A hydrophobic patch with a charged, largely acidic rim poses a double problem: a binder has to cover the nonpolar side chains without stranding the neighboring charges away from water. This site, formed by helices, a loop and a strand of a bacterial ABM domain-containing protein, presented such a surface.

Target sequence: MIVVYAKSIVPEKNIDKYLEIAKKLAEETRKEKGNIFYEMVQDKNNRSVLAFIEKWENMEVLDKHMKTPHFTTFVPQLNELREGESELVIHEVLF

Starting design, an 89-residue helical minibinder: SMNDDLRRLIRALVRRTRALARRIRAEGGGEIVAKANRLAAAAERKYARGLRELRRVPPEDEQASVLLIILGFLLMYLHSKLAKVAEEL

Predicted complex (target, then binder):
Amino acid sequence: MIVVYAKSIVPEKNIDKYLEIAKKLAEETRKEKGNIFYEMVQDKNNRSVLAFIEKWENMEVLDKHMKTPHFTTFVPQLNELREGESELVIHEVLF
Amino acid sequence: SMNDDLRRLIRALVRRTRALARRIRAEGGGEIVAKANRLAAAAERKYARGLRELRRVPPEDEQASVLLIILGFLLMYLHSKLAKVAEEL
């Protein structure tokens, strides 16, 4: 069982559009077999810091997620709207 | 295997991204080319680090899976940004 944290820096002018697209991605992703949760979060001290927090049954399910139509449709659009360094960390759930 | 699939994905992303960068360098003015070079330079450092880490891990290990996925996201990001720059050609 794994948790994914995917942080992005999104310029203020792009936040609303970013969230609109991210919501569509999340709605489809939650329907996937093996997705336990999929949430968008925002840093309470910096509106431009947005992150997906995700929980998946295993790495194989995460790999399949990357090949879905909603991933290949929406992720490039999200990438266009974010700037600067991003952080992607995959965690093993210990307890 | 999943890691073989991920390696194929990485190779394809590298090919597509390099082709796009070559097109921008061939067709773009100095400002557009400079923008593409800055994006590529930033990503290249992270990519080189990721490859070094991959070399130290057995090829079918789950840590290799993690590193390959992270590199995939880096390359998809770079390609998306270069595609946006290429719209200015």

Every structure described here, and every gain, loss or lack of change in binding, was computed rather than measured. Each step made substitutions in the current lead, the best-ranked binder up to that point.

The first step was D5M in helix 1, where the aspartate only grazed target K67. It was predicted to render the binder far less potent than the starting design. No reliable bound arrangement emerged, and so marginal a contact did not explain so large a loss.

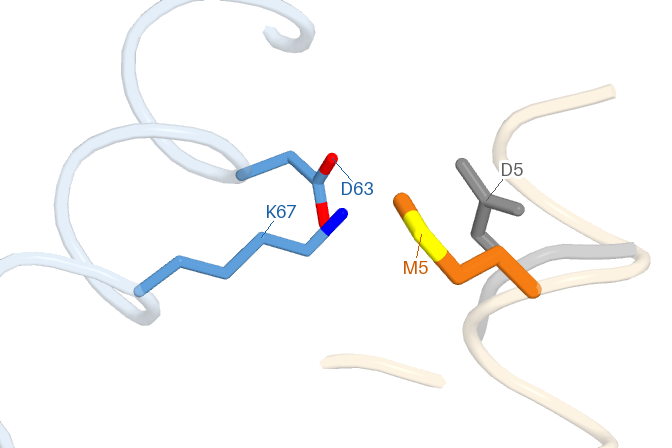
D5M laid onto the earlier pose near target D63 and K67, with the old side chain gray, the new one orange and target residues blue. Only one of the repeated predictions is pictured each time, with dashes for its possible hydrogen bonds; the discussion ignores those that don't recur across predictions.

M76W replaced a helix 3 methionine that rested against target F71. For this variant, the computed strength of binding shrank sharply. The binder could not be placed with confidence, perhaps because the rigid indole needed more room than this spot offered.

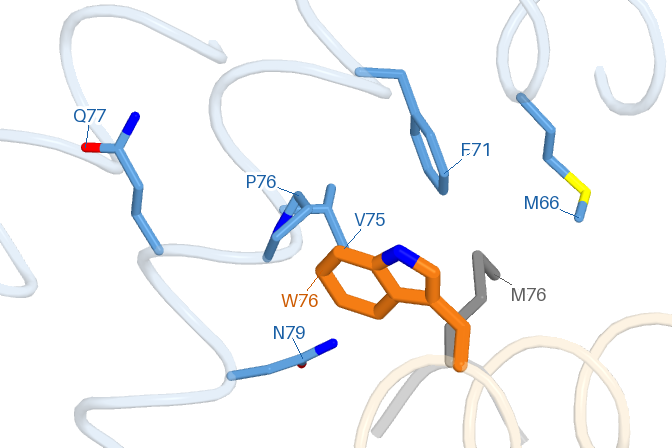
M76W laid onto the earlier pose near target F71, V75 and P76.

E62S shortened a helix 3 glutamate that touched target M59 and lay near the like charge of target E92. Following this substitution, the binder was expected to bind much more weakly. Its position became uncertain, suggesting that whatever glutamate contributed outweighed any relief from repulsion.

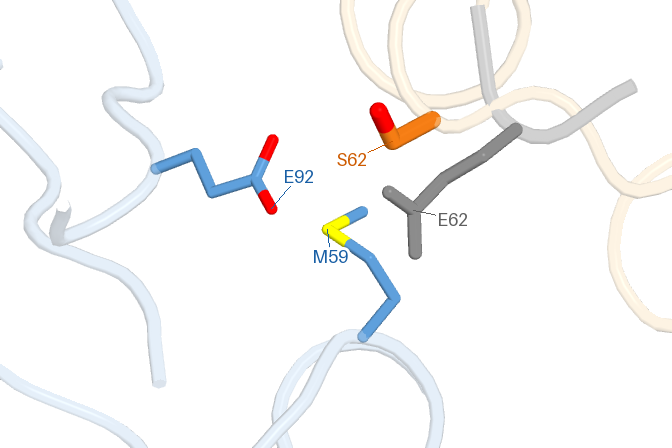
E62S beside target M59 and E92.

K46R exchanged one positive residue for another in helix 2, where the lysine leaned on target E85. The variant's predicted affinity sank far below that of the current lead. No dependable complex was obtained, and the original contact offered no clear reason.

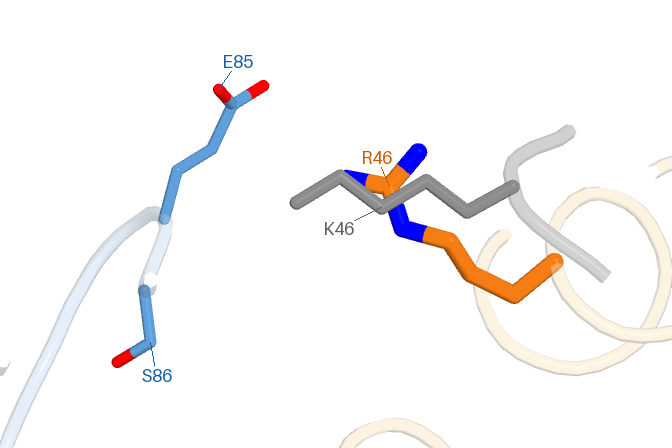
K46R laid onto the earlier pose near target E85 and S86.

V66M lengthened a helix 3 side chain nestled against target M59 and I90. In the model, it rendered the binder far less potent. There was no trustworthy placement to inspect, but compact valine may have fitted a space too shallow for methionine.

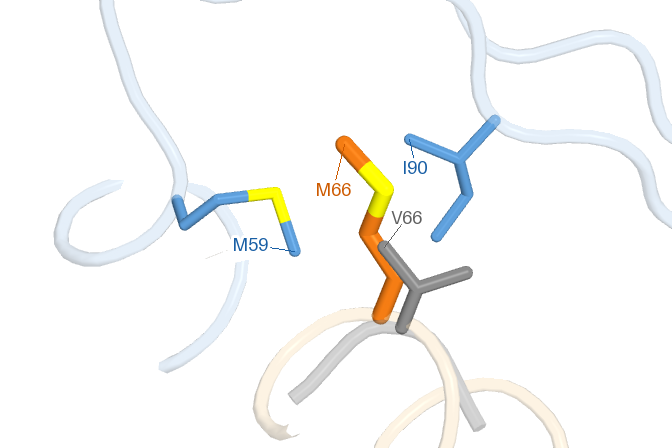
V66M beside target M59 and I90.

Y77F removed the hydroxyl from a helix 3 tyrosine lying against target N79 and R82. Predicted binding strength fell steeply. The complex was no longer well defined, possibly because this polar edge of the site favored a ring able to hydrogen-bond.

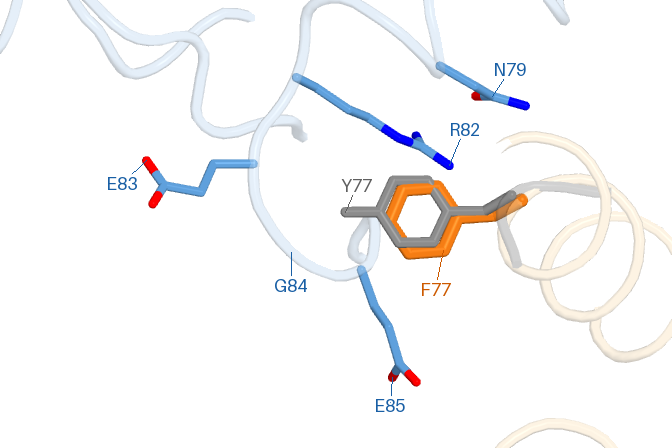
Y77F near target N79, R82 and G84.

E62W put a large aromatic group in place of the glutamate beside target M59 and E92. The binder was then predicted to bind much more weakly, and it found no convincing position. Like serine, tryptophan apparently could not supply what the glutamate provided.

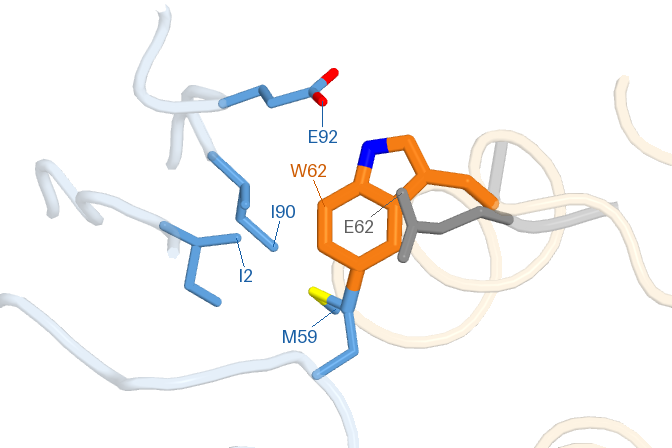
E62W near target M59, I90 and E92.

M2L/E62S/K81S altered both ends of the interface. Binder M2 had touched target M59 and D63, and binder E62 had touched target M59. Binder K81 had formed a salt bridge with target E83 and hydrogen bonds to the target backbone at N79, E80 and R82. Computed affinity dropped far below that of the current lead, with no reliable complex. Losing the lysine's network was plausibly costly, but E62S alone had already caused a large loss.

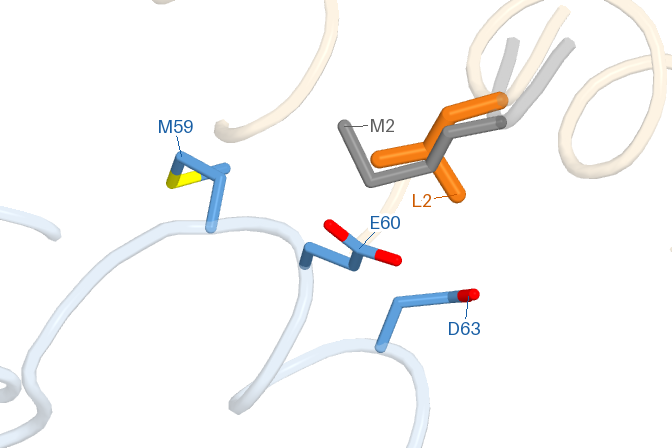
M2L laid onto the earlier pose near target M59, E60 and D63.

L78Y changed a helix 3 leucine that had no lasting contact with the target. It was predicted to make the binder more potent. The tyrosine lay against target E85 and hydrogen-bonded to it, while binder K84 gained contact with target E80. A longer side chain with a donor at its tip probably brought the acidic loop within reach. This variant became the current lead.

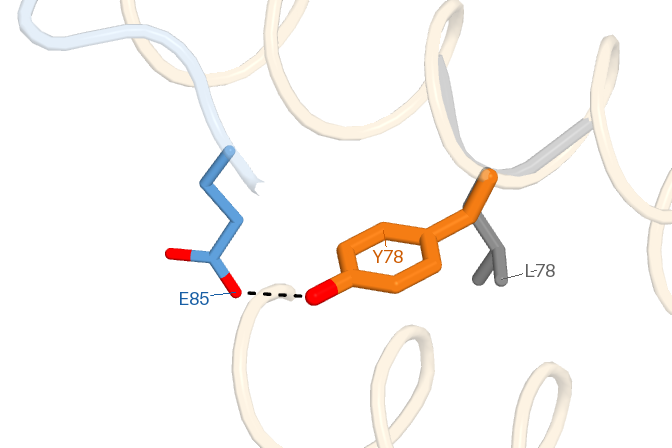
L78Y beside target E85.

Y77R replaced the neighboring tyrosine, which now touched target N79, R82 and G84 and hydrogen-bonded to the backbone of that glycine. Modelled binding strength shrank greatly, and no credible arrangement remained. Arginine may have lacked the ring's fit while bringing positive charge too near target R82.

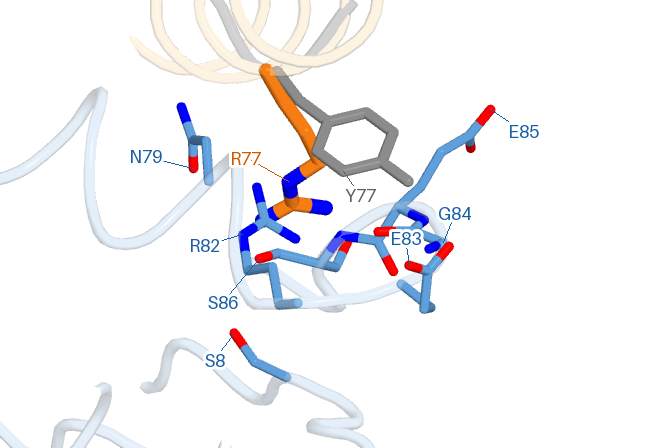
Y77R laid onto the earlier pose near target N79, R82 and G84.

L6H/F73W/Y78K changed a leucine that brushed target D63, a phenylalanine seated on target M66, F71 and L88, and the tyrosine bonded to target E85. Afterward, the binder was expected to bind far more weakly and could not be positioned reliably. Crowding by tryptophan or loss of the tyrosine's bond could have contributed, but neither was isolated.

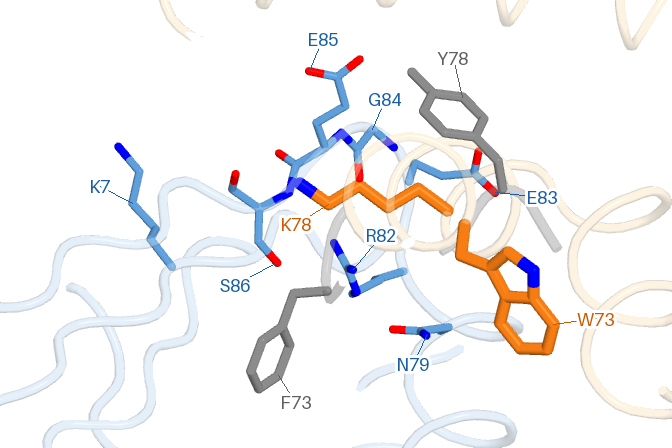
F73W/Y78K laid onto the earlier pose near target N79, R82 and E85.

L9R introduced a charge in helix 1, where leucine had scarcely reached target K67. Predicted affinity rose above that of the current lead. The arginine formed a salt bridge with target D63 and lay against target K67 despite their like charges. Binder D5 paired with that lysine, though it also neared target D63, and binder K81 lost its bridge to target E83. The complementary charge pairs probably outweighed these costs, and L9R was carried forward.

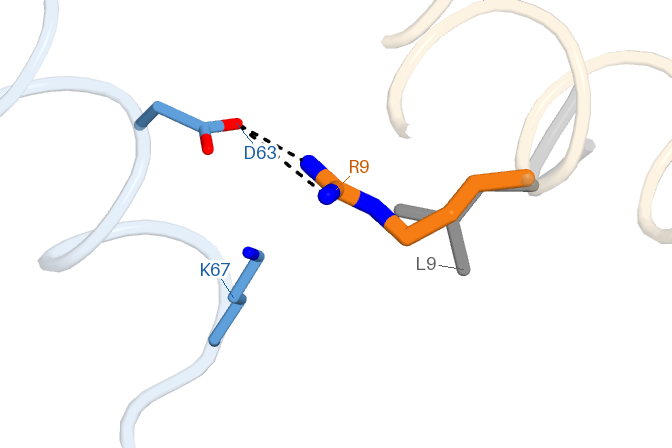
L9R beside target D63 and K67.

I70K replaced a helix 3 isoleucine that rested on target L88. By the computed estimate, it rendered the binder more potent. Lysine kept that contact, presumably through its hydrocarbon stem. Binder K81 regained its bridge to target E83, while binder Y77 lost contact with target E85 and binder K84 lost a bridge to target E80. These exchanges did not clearly explain the gain, but I70K joined the current lead.

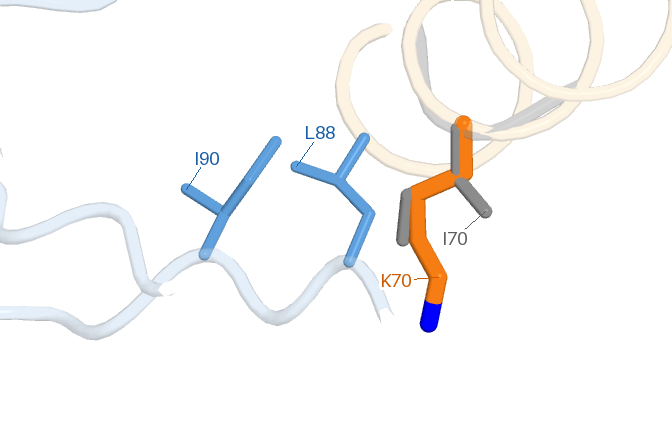
I70K beside target L88 and I90.

D5E/E62W/S80H changed the aspartate paired with target K67, the glutamate on target M59, and a helix 3 serine hydrogen-bonded to target N79. Predicted binding strength shrank drastically. Binder E5 kept the salt bridge, the tryptophan made no lasting contact, and the histidine touched target P76, N79 and E80, bonding to the proline's backbone. Binder K81 lost its hydrogen bonds to the target backbone. The bulkier histidine may have displaced it, although E62W had also been harmful alone.

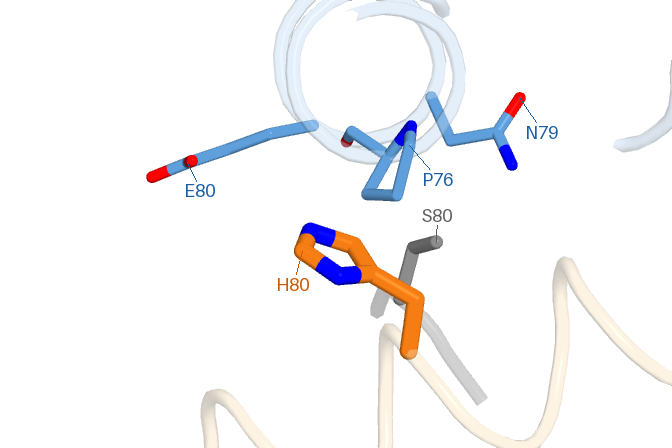
S80H near target P76, N79 and E80.

K46R/F73I/E87R changed a lysine paired with target E85, the phenylalanine on target F71 and L88, and a helix 3 glutamate close to target E80. Following these substitutions, the binder was predicted to bind more strongly. Binder R46 kept the salt bridge, the isoleucine settled against target M66 and L88, and binder R87 paired with target E80. Binder I69, K70 and M76 also gained contacts with target M59, I90 and V75, respectively. Turning repulsion into attraction may have helped, as may closer packing, but no substitution could be credited individually. All three were kept, including K46R, which had been damaging alone in the starting design.

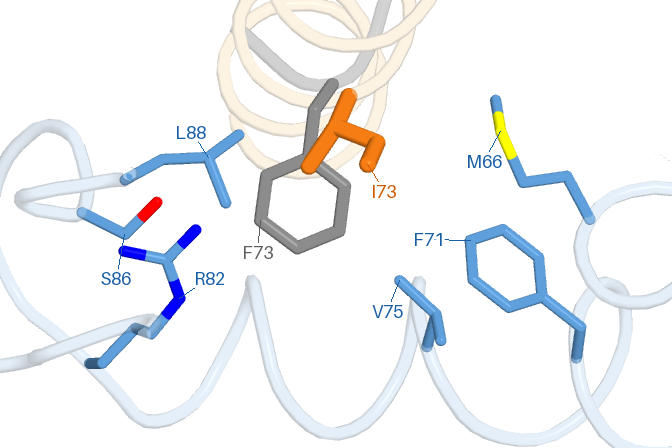
F73I near target M66, F71 and L88.

M76I put a branched side chain where methionine lay across target F71, V75 and P76. Computed affinity stayed about level with the current lead. Isoleucine only skimmed target F71, V75 and N79, while binder K81 gained a hydrogen bond to the backbone of target N79, perhaps offsetting the looser packing. Methionine was retained.

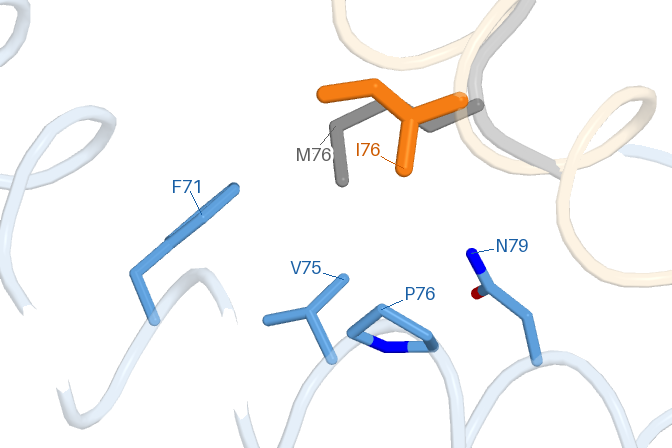
M76I near target F71, V75, P76 and N79.

Y77L removed the ring that contacted target N79, R82 and G84. It was predicted to leave the binder less potent. Leucine touched target N79 and bonded to it through its own backbone, but no longer reached target R82 or G84. Together with the phenylalanine and arginine variants, this suggested that both ring and hydroxyl mattered.

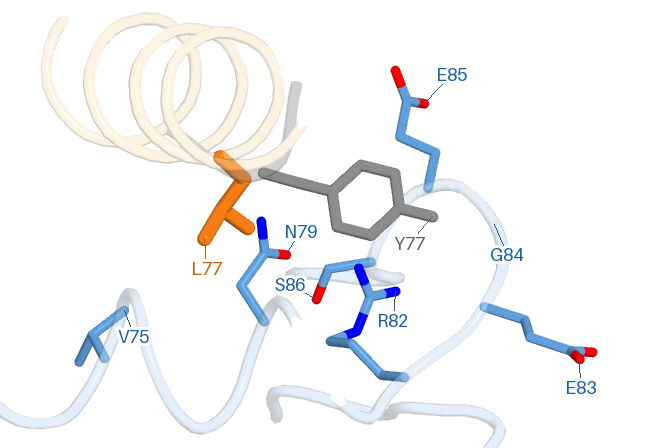
Y77L near target N79, R82 and G84.

S80A removed the hydroxyl from a serine that touched target P76 and hydrogen-bonded to target N79. Modelled binding strength persisted at about the same level. Alanine touched both residues without that bond, suggesting that small size mattered more here than polarity. The current lead was unchanged.

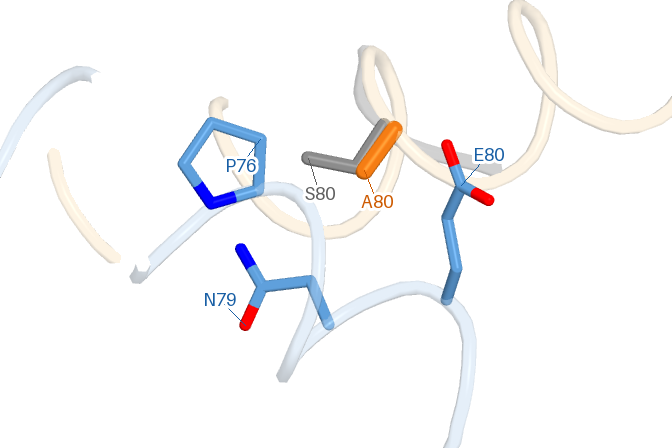
S80A near target P76, N79 and E80.

M2V shortened the helix 1 methionine that spanned target M59, E60 and D63. The binder was expected to bind about as strongly as before. Valine reached only target D63, so the wider contact at this edge probably added little. The substitution was not carried forward.

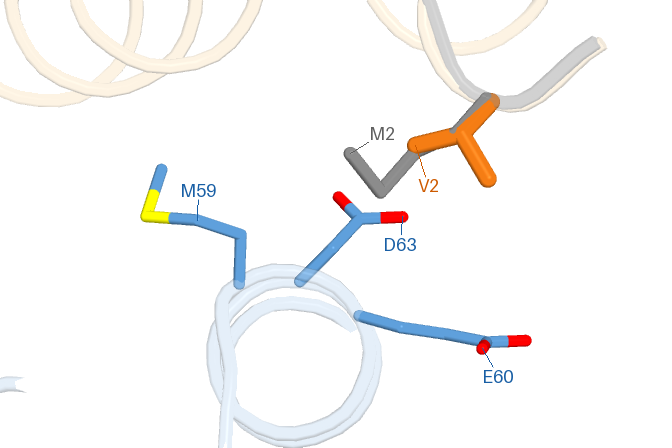
M2V near target M59, E60 and D63.

The best design overall carried L9R/K46R/I70K/F73I/L78Y/E87R. Its predicted binding ranked far above that of the starting design, and its interface was modelled with confidence.

Final sequence: SMNDDLRRRIRALVRRTRALARRIRAEGGGEIVAKANRLAAAAERRYARGLRELRRVPPEDEQASVLLIKLGILLMYYHSKLAKVAREL

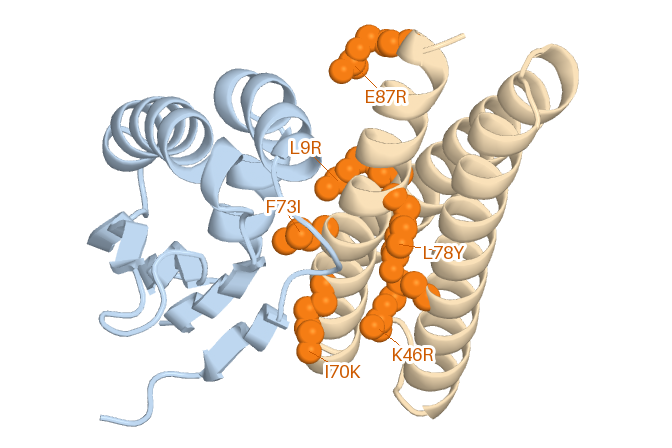
The final complex, with the target pale blue, the binder pale orange and side chains that differ from the start as orange spheres.

For this target, the predictions favored a binder whose helix 3 covered the hydrophobic patch with moderately sized side chains. Binder V66, I69, I73 and M76, together with K70, met target M59, L62, M66, F71, V75, L88 and I90. Along the target's loop, the preference was for tyrosines at binder positions 77 and 78, hydrogen-bonding to target G84 and E85, beside a small serine or alanine at binder position 80.

Around the rim, the favored design matched charges: binder R9, R46, K81 and R87 paired with target D63, E85, E83 and E80, respectively, and binder D5 with target K67. Support for I73, R46 and R87 came only as a group. The predictions argued against methionine at binder positions 5 and 66, tryptophan at 76, and the tested replacements of Y77 and E62, even though that glutamate sat near a like charge.